Side-chain substitutions in a minibinder against a HicB-like antitoxin

The target is a protein containing a HicB-like antitoxin domain, and the sequence used here may represent only one domain of it.

Target sequence: MVMALKQNKKLQFKVLLEQDEDGLYVASAPELPGCHTQGKTLKEVRTRIKEAIELVLEAEQRIETKTKKTITSYPRFLGIENIAIPLYA

Starting minibinder, 78 residues: MSKKEIKREKKKLEKAIKKDIKKLEKVFKKTGNPYIEFGIVVEEIMLERLAKVETAIELSTLSTFFYAMAKAFAKFAN

In silico complex, binder last:
Amino acid sequence: MVMALKQNKKLQFKVLLEQDEDGLYVASAPELPGCHTQGKTLKEVRTRIKEAIELVLEAEQRIETKTKKTITSYPRFLGIENIAIPLYA
Amino acid sequence: MSKKEIKREKKKLEKAIKKDIKKLEKVFKKTGNPYIEFGIVVEEIMLERLAKVETAIELSTLSTFFYAMAKAFAKFAN
Repeated sequence: MVMALKQNKKLQFKVLLEQDEDGLYVASAPELPGCHTQGKTLKEVRTRIKEAIELVLEAEQRIETKTKKTITSYPRFLGIENIAIPLYA
Repeated sequence: MSKKEIKREKKKLEKAIKKDIKKLEKVFKKTGNPYIEFGIVVEEIMLERLAKVETAIELSTLSTFFYAMAKAFAKFAN
């Protein structure tokens, strides 16, 4: 089996890391619907969001096989931007 | 946590996931929302993984996973 044909692109996903009002870390992958997890430490939540992404990708594959339909994602994720604001104070 | 306590907590989580699947199935029948159908498949995979859990750490990780993702999918039920 030719490795390049099976893995000719790498899957990369954006992950948002937040801390909620209770101090719990929250991670989400906005490119994947419903992909969220929580953890008591950053290390824990980083591990868990990777597992969540893998689970969601497995679910996408199963639904496409079962229904012959591609999942339509709304709202659509368009990206994250840096916007510079000049300050005069 | 003992093996007996892990087995008991696995059954509690199993029941919670199955209950949520039934809830999502009713919403899917009413709405046809593909995100609800997707959420059902996610929770079905969680049930498969739960059957293989042997440690308290694995159980806690999967439990946290379920409640976080079920909360996220609830947004699409409205």

The site comprises a target helix, contacted between Thr47 and Ile63, a short strand from His36 to Gln38, and loop segments at Pro33 to Cys35 and Ile71 to Pro75. The helix presents nonpolar Ala52, Leu55, Val56, Ala59 and Ile63 among charged residues that include Arg48, Glu51, Glu58 and Arg62. In the starting design, binder helix 2 lies along the later turns of this helix and reaches the loops, while binder helix 3 meets the earlier turns and the strand.

All structures and binding outcomes here are computational estimates, and none has been measured. Each round makes one or two substitutions in the current lead, the best binder up to that point, and compares the variant with it.

1. In complex with the target, M69I is predicted to be an affinity-neutral change. Methionine at this helix 3 position rests against target Gly34, and isoleucine does the same. A nonpolar side chain of either shape appears adequate, and the starting design remains the current lead.

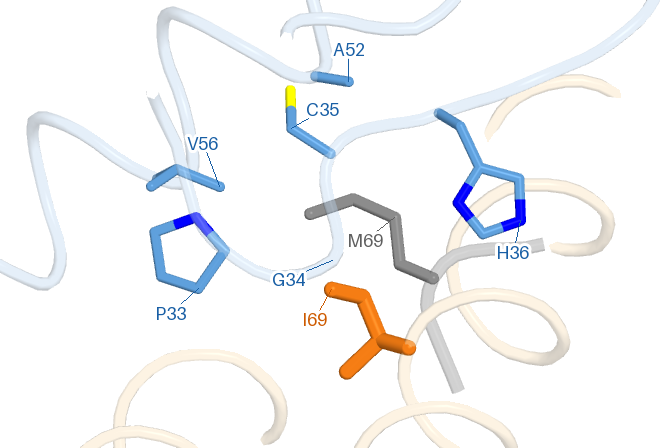
M69I near target Gly34, His36 and Ala52, with the old side chain in gray, the new one in orange and target residues in blue. Only one of the repeated predictions is pictured each time, with dashes for its possible hydrogen bonds; the text follows the consensus of the predictions, so the two can differ.

2. With F38L, the modelled interaction is greatly reinforced. Phe38, on binder helix 2, contacts target Ala59, Glu60 and Ile71, whereas leucine keeps Ala59 and Glu60 and reaches Pro33, Val56 and Ile63. Binder Val42 and Met46 also gain contact with target Val56 and Leu55, respectively, while binder Phe65 exchanges target Ala52 and Leu55 for Thr37. The smaller, branched side chain probably fits this largely nonpolar hollow better than a rigid ring, letting helix 2 settle against the target. F38L is carried forward.

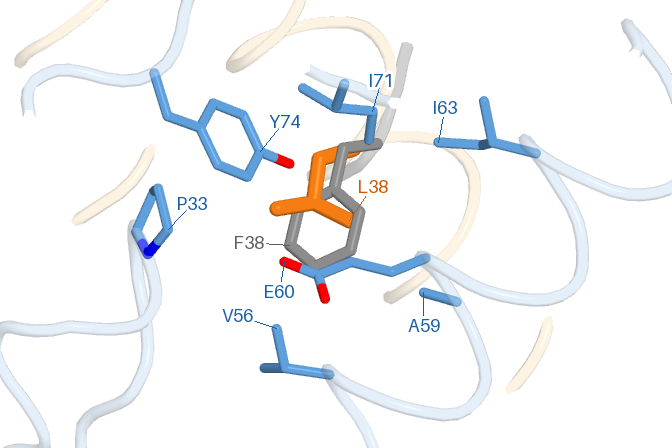
F38L among target Pro33, Val56, Ala59, Glu60, Ile63 and Ile71.

3. For T61D, predicted affinity goes up. Thr61, on binder helix 3, only grazes target Arg48 and Glu51, but aspartate forms a salt bridge with Arg48. Binder Thr64 also comes against that arginine, and binder Phe65 regains target Ala52. Pairing opposite charges plausibly steadies this part of the helix, at least in the present sequence background. T61D joins the current lead.

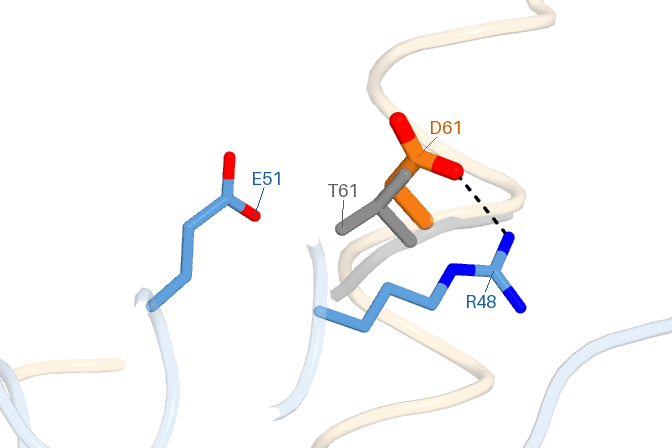
T61D beside target Arg48 and Glu51.

4. The variant combining F65N and F76Y is computed to be affinity-enhancing. On binder helix 3, Phe65 lies against target Arg48, Glu51 and Ala52; asparagine stays against Arg48 and hydrogen-bonds to its backbone and to target Thr37. Farther along that helix, Tyr76 retains the contacts of phenylalanine with target Pro33 and Pro75. Binder Ser60 also gains a hydrogen bond to target Arg48. The new bonds suggest that a small amide suits the junction of helix and strand, but neither substitution is tested alone, so the gain belongs to the pair. Both are carried forward.

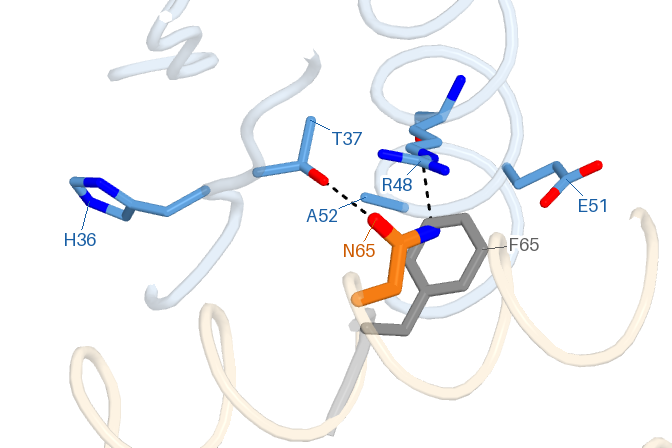
F65N with target Thr37, Arg48, Glu51 and Ala52.

5. A68F leaves the predicted interaction essentially undisturbed. Ala68, on binder helix 3, touches target Thr37, and phenylalanine extends to Gln38 as well. Elsewhere, binder Asp61 comes near the like charge of target Glu44. Covering more of this polar strand with a ring brings no evident net benefit, and alanine is retained.

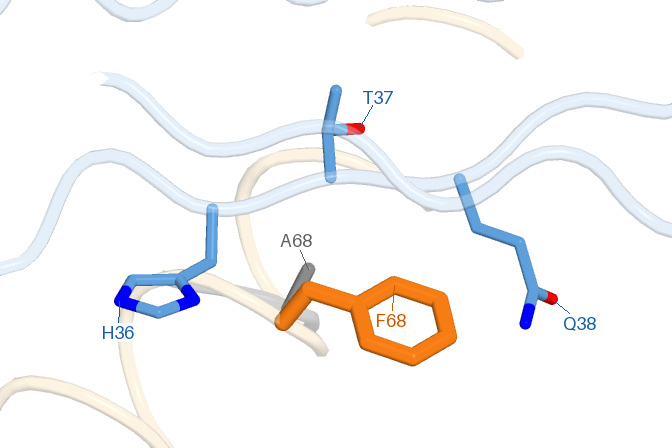
A68F beside target His36, Thr37 and Gln38.

6. For N33V with I45V, predicted affinity falls sharply. In the current lead, the binder loop residue Asn33 only brushes target Ser73, while Ile45 on helix 2 lies against target Leu55, Glu58, Ala59 and Arg62. The variant cannot be placed reliably on the target, so there are no new contacts to explain the loss. Asparagine often supports turns and helix starts that valine suits poorly, which offers one possible cause, although this round cannot separate the substitutions. Neither is kept.

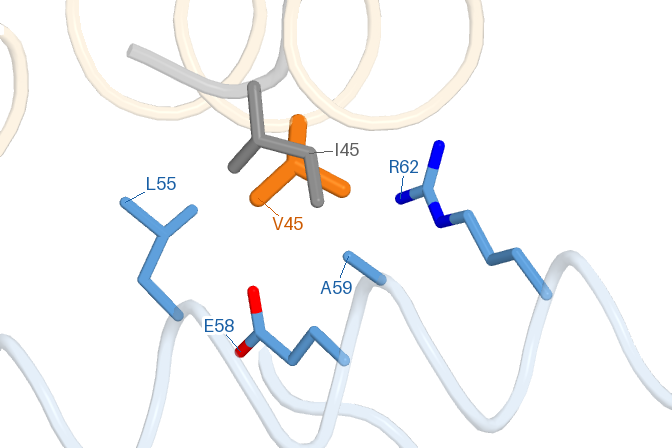
I45V with target Leu55, Glu58, Ala59 and Arg62.

7. A68V is an affinity-neutral substitution in the modelled complex. Where alanine meets only target Thr37, valine also touches His36 and Gln38. As with phenylalanine, the position seems to have room for a larger nonpolar group without rewarding it, and the current lead stands.

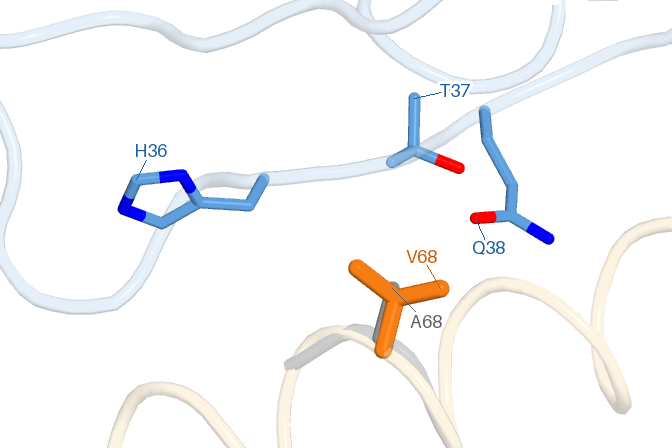
A68V alongside target His36, Thr37 and Gln38.

8. With E37Q, the interaction is expected to remain much as it is. Glutamate and glutamine at this helix 2 position both lean on target Ile63. The contact presumably uses the methylene groups that they share and has little need of the charge. Binder Glu37 is retained.

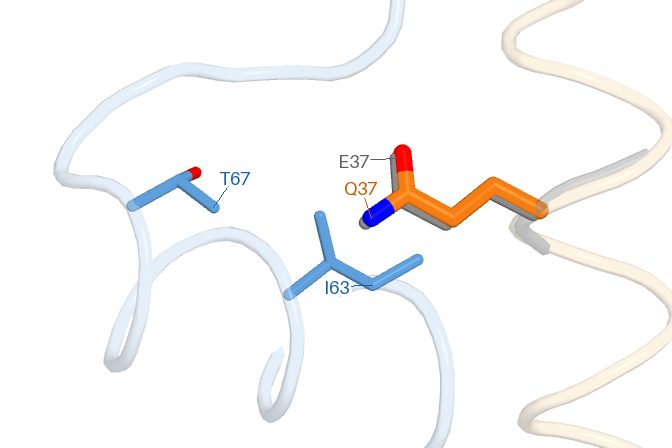
E37Q near target Ile63 and Thr67.

9. For L38H with M69V, computed affinity drops by a large margin. Binder Leu38 contacts target Pro33, Ala59, Glu60, Ile63 and Ile71, of which histidine keeps only Ile63 and Ile71. Binder Met69 rests on target Ala52, whereas valine merely skims Gly34 and His36. Binder Tyr35 also loses target Ile71 and a hydrogen bond to the Ser73 backbone, and binder Glu37 leaves target Ile63. A polar ring probably fits poorly in the hollow that leucine fills, though shortening residue 69 may contribute. The pair is discarded.

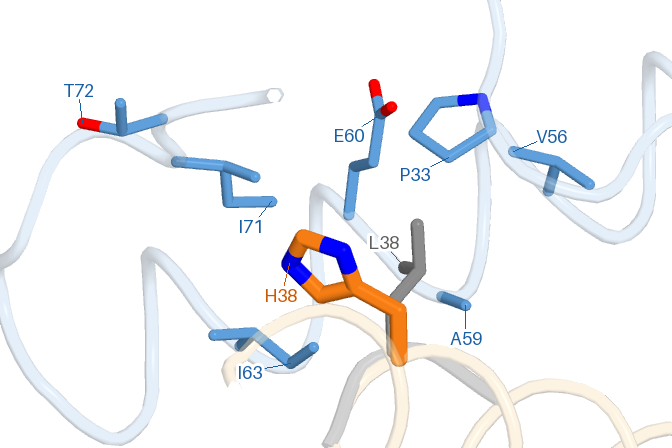
L38H among target Pro33, Ala59, Glu60, Ile63 and Ile71.

10. The R49M variant is predicted to be neutral for affinity. Arg49, on binder helix 2, lies against target Leu55, and methionine preserves this contact while adding target Met1 and Glu51. Target Glu51 also gains a hydrogen bond from binder Asn65 and is no longer close to binder Asp61. An aliphatic stretch over the leucine seems sufficient with or without a terminal charge, and arginine stays.

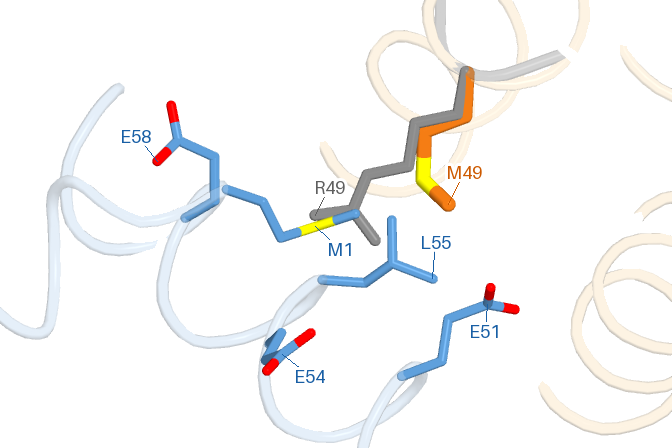
R49M with target Met1, Glu51 and Leu55.

11. D20N leaves the modelled interaction about as strong as before. The position lies on binder helix 1, and neither aspartate nor asparagine makes a persistent contact with the target. Little effect is reasonable for a conservative exchange away from the interface, and it is not adopted.

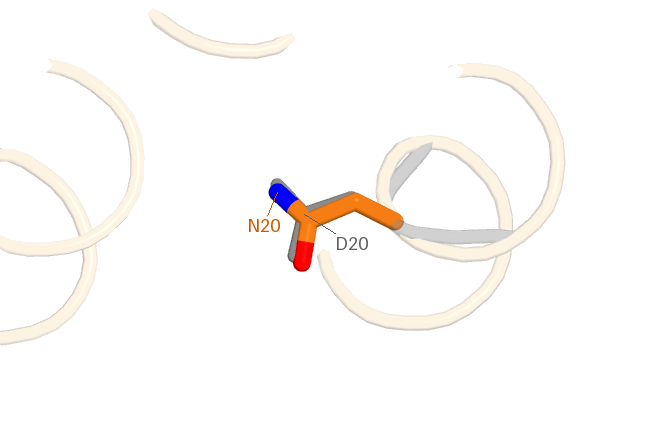
D20N, with no target residue near enough to be drawn.

12. For N33D with I45K, predicted affinity goes down. Aspartate in the binder loop loses the faint contact of Asn33 with target Ser73. Lysine keeps target Glu58 but gives up the packing of isoleucine against Leu55, Ala59 and Arg62, and it places a positive charge near that arginine. Binder Pro34 leaves target Ser73, and binder Tyr35 loses its hydrogen bond to the target Pro75 backbone. New salt bridges from binder Arg49 to target Glu51 and Glu54 apparently fail to compensate. Lost nonpolar packing, charge repulsion and a disturbed loop are all plausible causes, and neither substitution is kept.

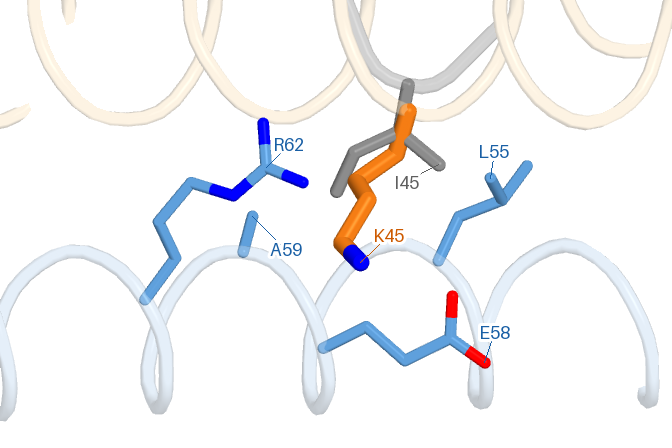
I45K beside target Leu55, Glu58, Ala59 and Arg62.

13. Y35N is computed to be an affinity-neutral change. Tyr35, near the start of binder helix 2, contacts target Pro33, Ile71, Ser73 and Tyr74 and hydrogen-bonds to the backbone at Ser73 and Pro75. Asparagine keeps Pro33 and bonds to the Tyr74 backbone instead, while binder Pro34 and Leu38 lose their contacts with target Ser73 and Ile71. The contacts do not readily explain why so much packing is dispensable, although a backbone hydrogen bond may suffice at this loop. Tyrosine remains in the current lead.

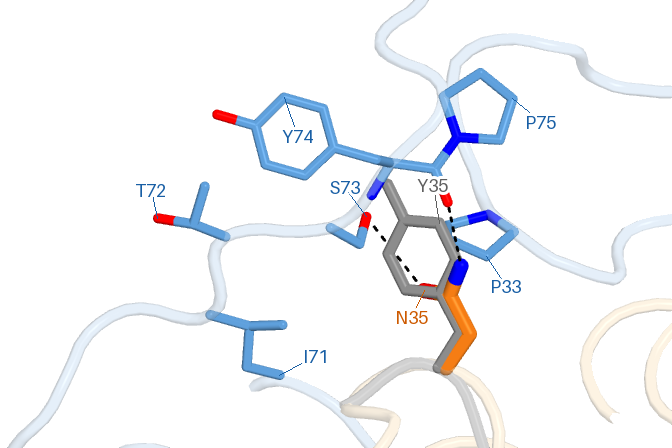
Y35N with target Pro33 and Ile71 to Pro75.

14. With D61T and A72Q together, the predicted interaction is largely undisturbed. Threonine gives up the salt bridge to target Arg48, but it still touches that residue and removes a negative charge from beside target Glu51. On the same binder helix, Gln72 contacts target Gly34 and His36 as alanine does, while binder Ala68 loses target Thr37. This result qualifies round 3: the salt bridge may matter less once binder Asn65 is present, or glutamine may offset its loss. The current lead is unchanged.

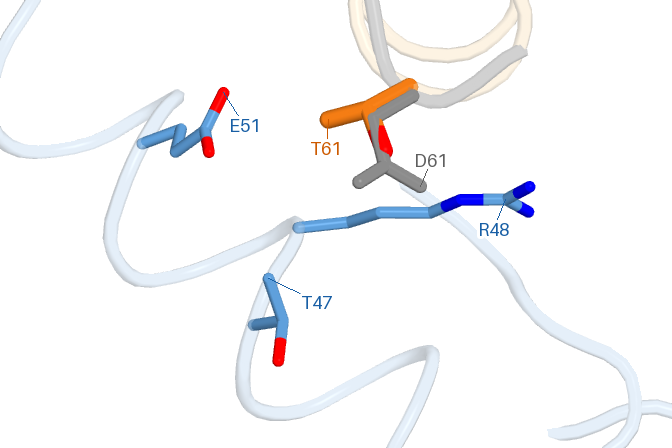
D61T near target Thr47, Arg48 and Glu51.

15. For E37M with E48D, computed affinity stays roughly flat. Both positions lie on binder helix 2. Methionine makes only glancing contact with target Ile63, against which glutamate packs, and Asp48 preserves the salt bridge of Glu48 with target Arg62. The long, flexible arginine can probably accommodate either acid. Neither substitution is carried forward.

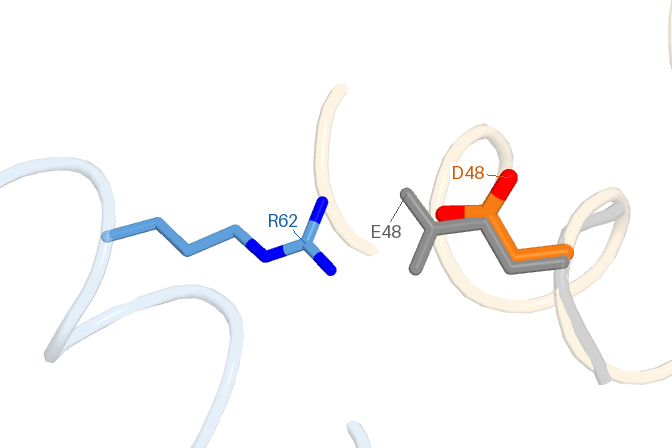
E48D beside target Arg62.

16. In the modelled complex, A72H is neutral for affinity. Binder Ala72 touches target Gly34 and His36, whereas histidine touches only His36, and binder Ala68 again loses target Thr37. These small contacts along the strand appear to carry little weight, and alanine is kept.

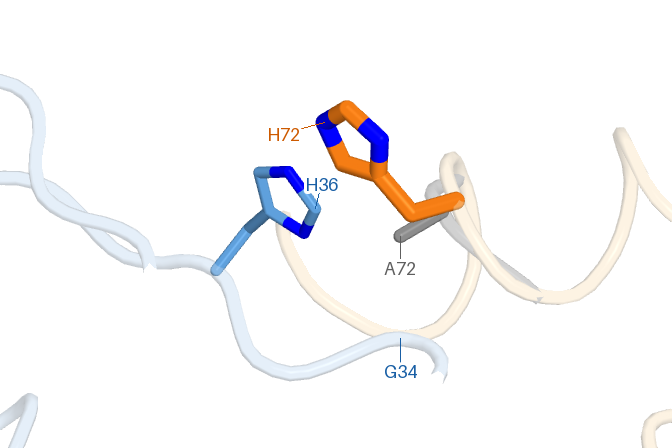
A72H with target Gly34 and His36.

17. With E37F and E48D, the interaction is expected to hold about steady. Phenylalanine rests on target Ile63 as glutamate does, and aspartate again pairs with target Arg62. Target Ile71 exchanges its contact with binder Leu38 for one with binder Pro34. Taken with round 15, this suggests that greater hydrophobicity at binder position 37 offers little, and the pair is not adopted.

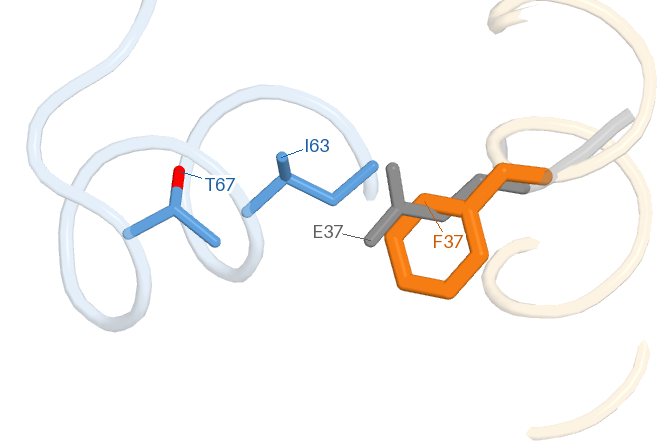
E37F near target Ile63 and Thr67.

18. For I45V alone, predicted affinity is about level. Valine loses the contact of isoleucine with target Ala59 but keeps Leu55, Glu58 and Arg62, so a slightly smaller nonpolar residue appears sufficient. The large loss in round 6 therefore probably arises from N33V, either by itself or in combination with I45V. Isoleucine is retained.

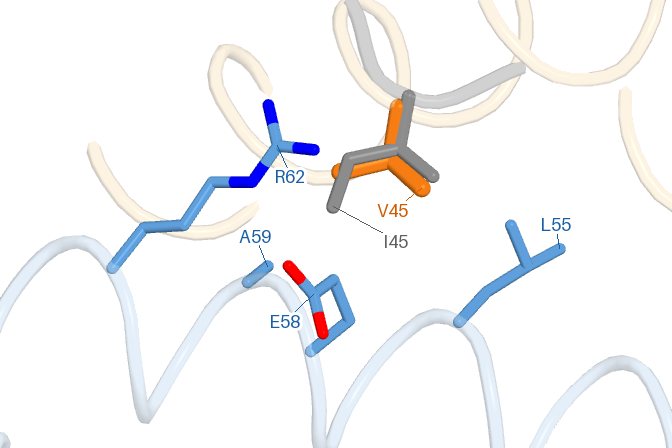
I45V among target Leu55, Glu58, Ala59 and Arg62.

The best design overall is the lead established in round 4, which carries F38L, T61D, F65N and F76Y. Its interface is modelled with confidence, and it is predicted to bind far better than the starting design.

Final sequence: MSKKEIKREKKKLEKAIKKDIKKLEKVFKKTGNPYIELGIVVEEIMLERLAKVETAIELSDLSTNFYAMAKAFAKYAN

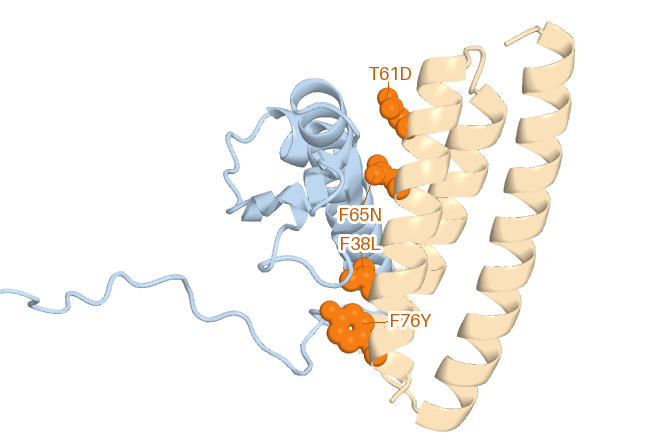
The whole final complex, with the target in pale blue, the binder in pale orange and the side chains that differ from the start as orange spheres.

Against this target, the predictions favor a binder whose helix 2 covers the nonpolar surface running from target Leu55 to Ile63. The clearest preference is for leucine at binder position 38, between that surface and target Pro33. Binder Val41, Val42 and Met46 continue the packing, and position 45 accepts either isoleucine or valine. At the margin, either acid at binder position 48 pairs with target Arg62.

On helix 3, the predictions favor small polar side chains facing target Arg48 and Thr37. These are aspartate at binder position 61, whose advantage may depend on its neighbors, and asparagine at 65, whose benefit is seen only together with tyrosine at 76. Binder positions 35, 37, 49, 68 and 72 tolerate the alternatives tried, as position 69 tolerates isoleucine in the starting design, and added bulk along the target strand earns no predicted gain.

The predictions argue against a ring at binder position 38, directly for phenylalanine and from a paired substitution for histidine. With the same caution about pairs, they also disfavor a positive charge at binder position 45, beside target Arg62, and replacement of the binder's loop residue Asn33, which may matter to the binder's shape despite scarcely touching the target.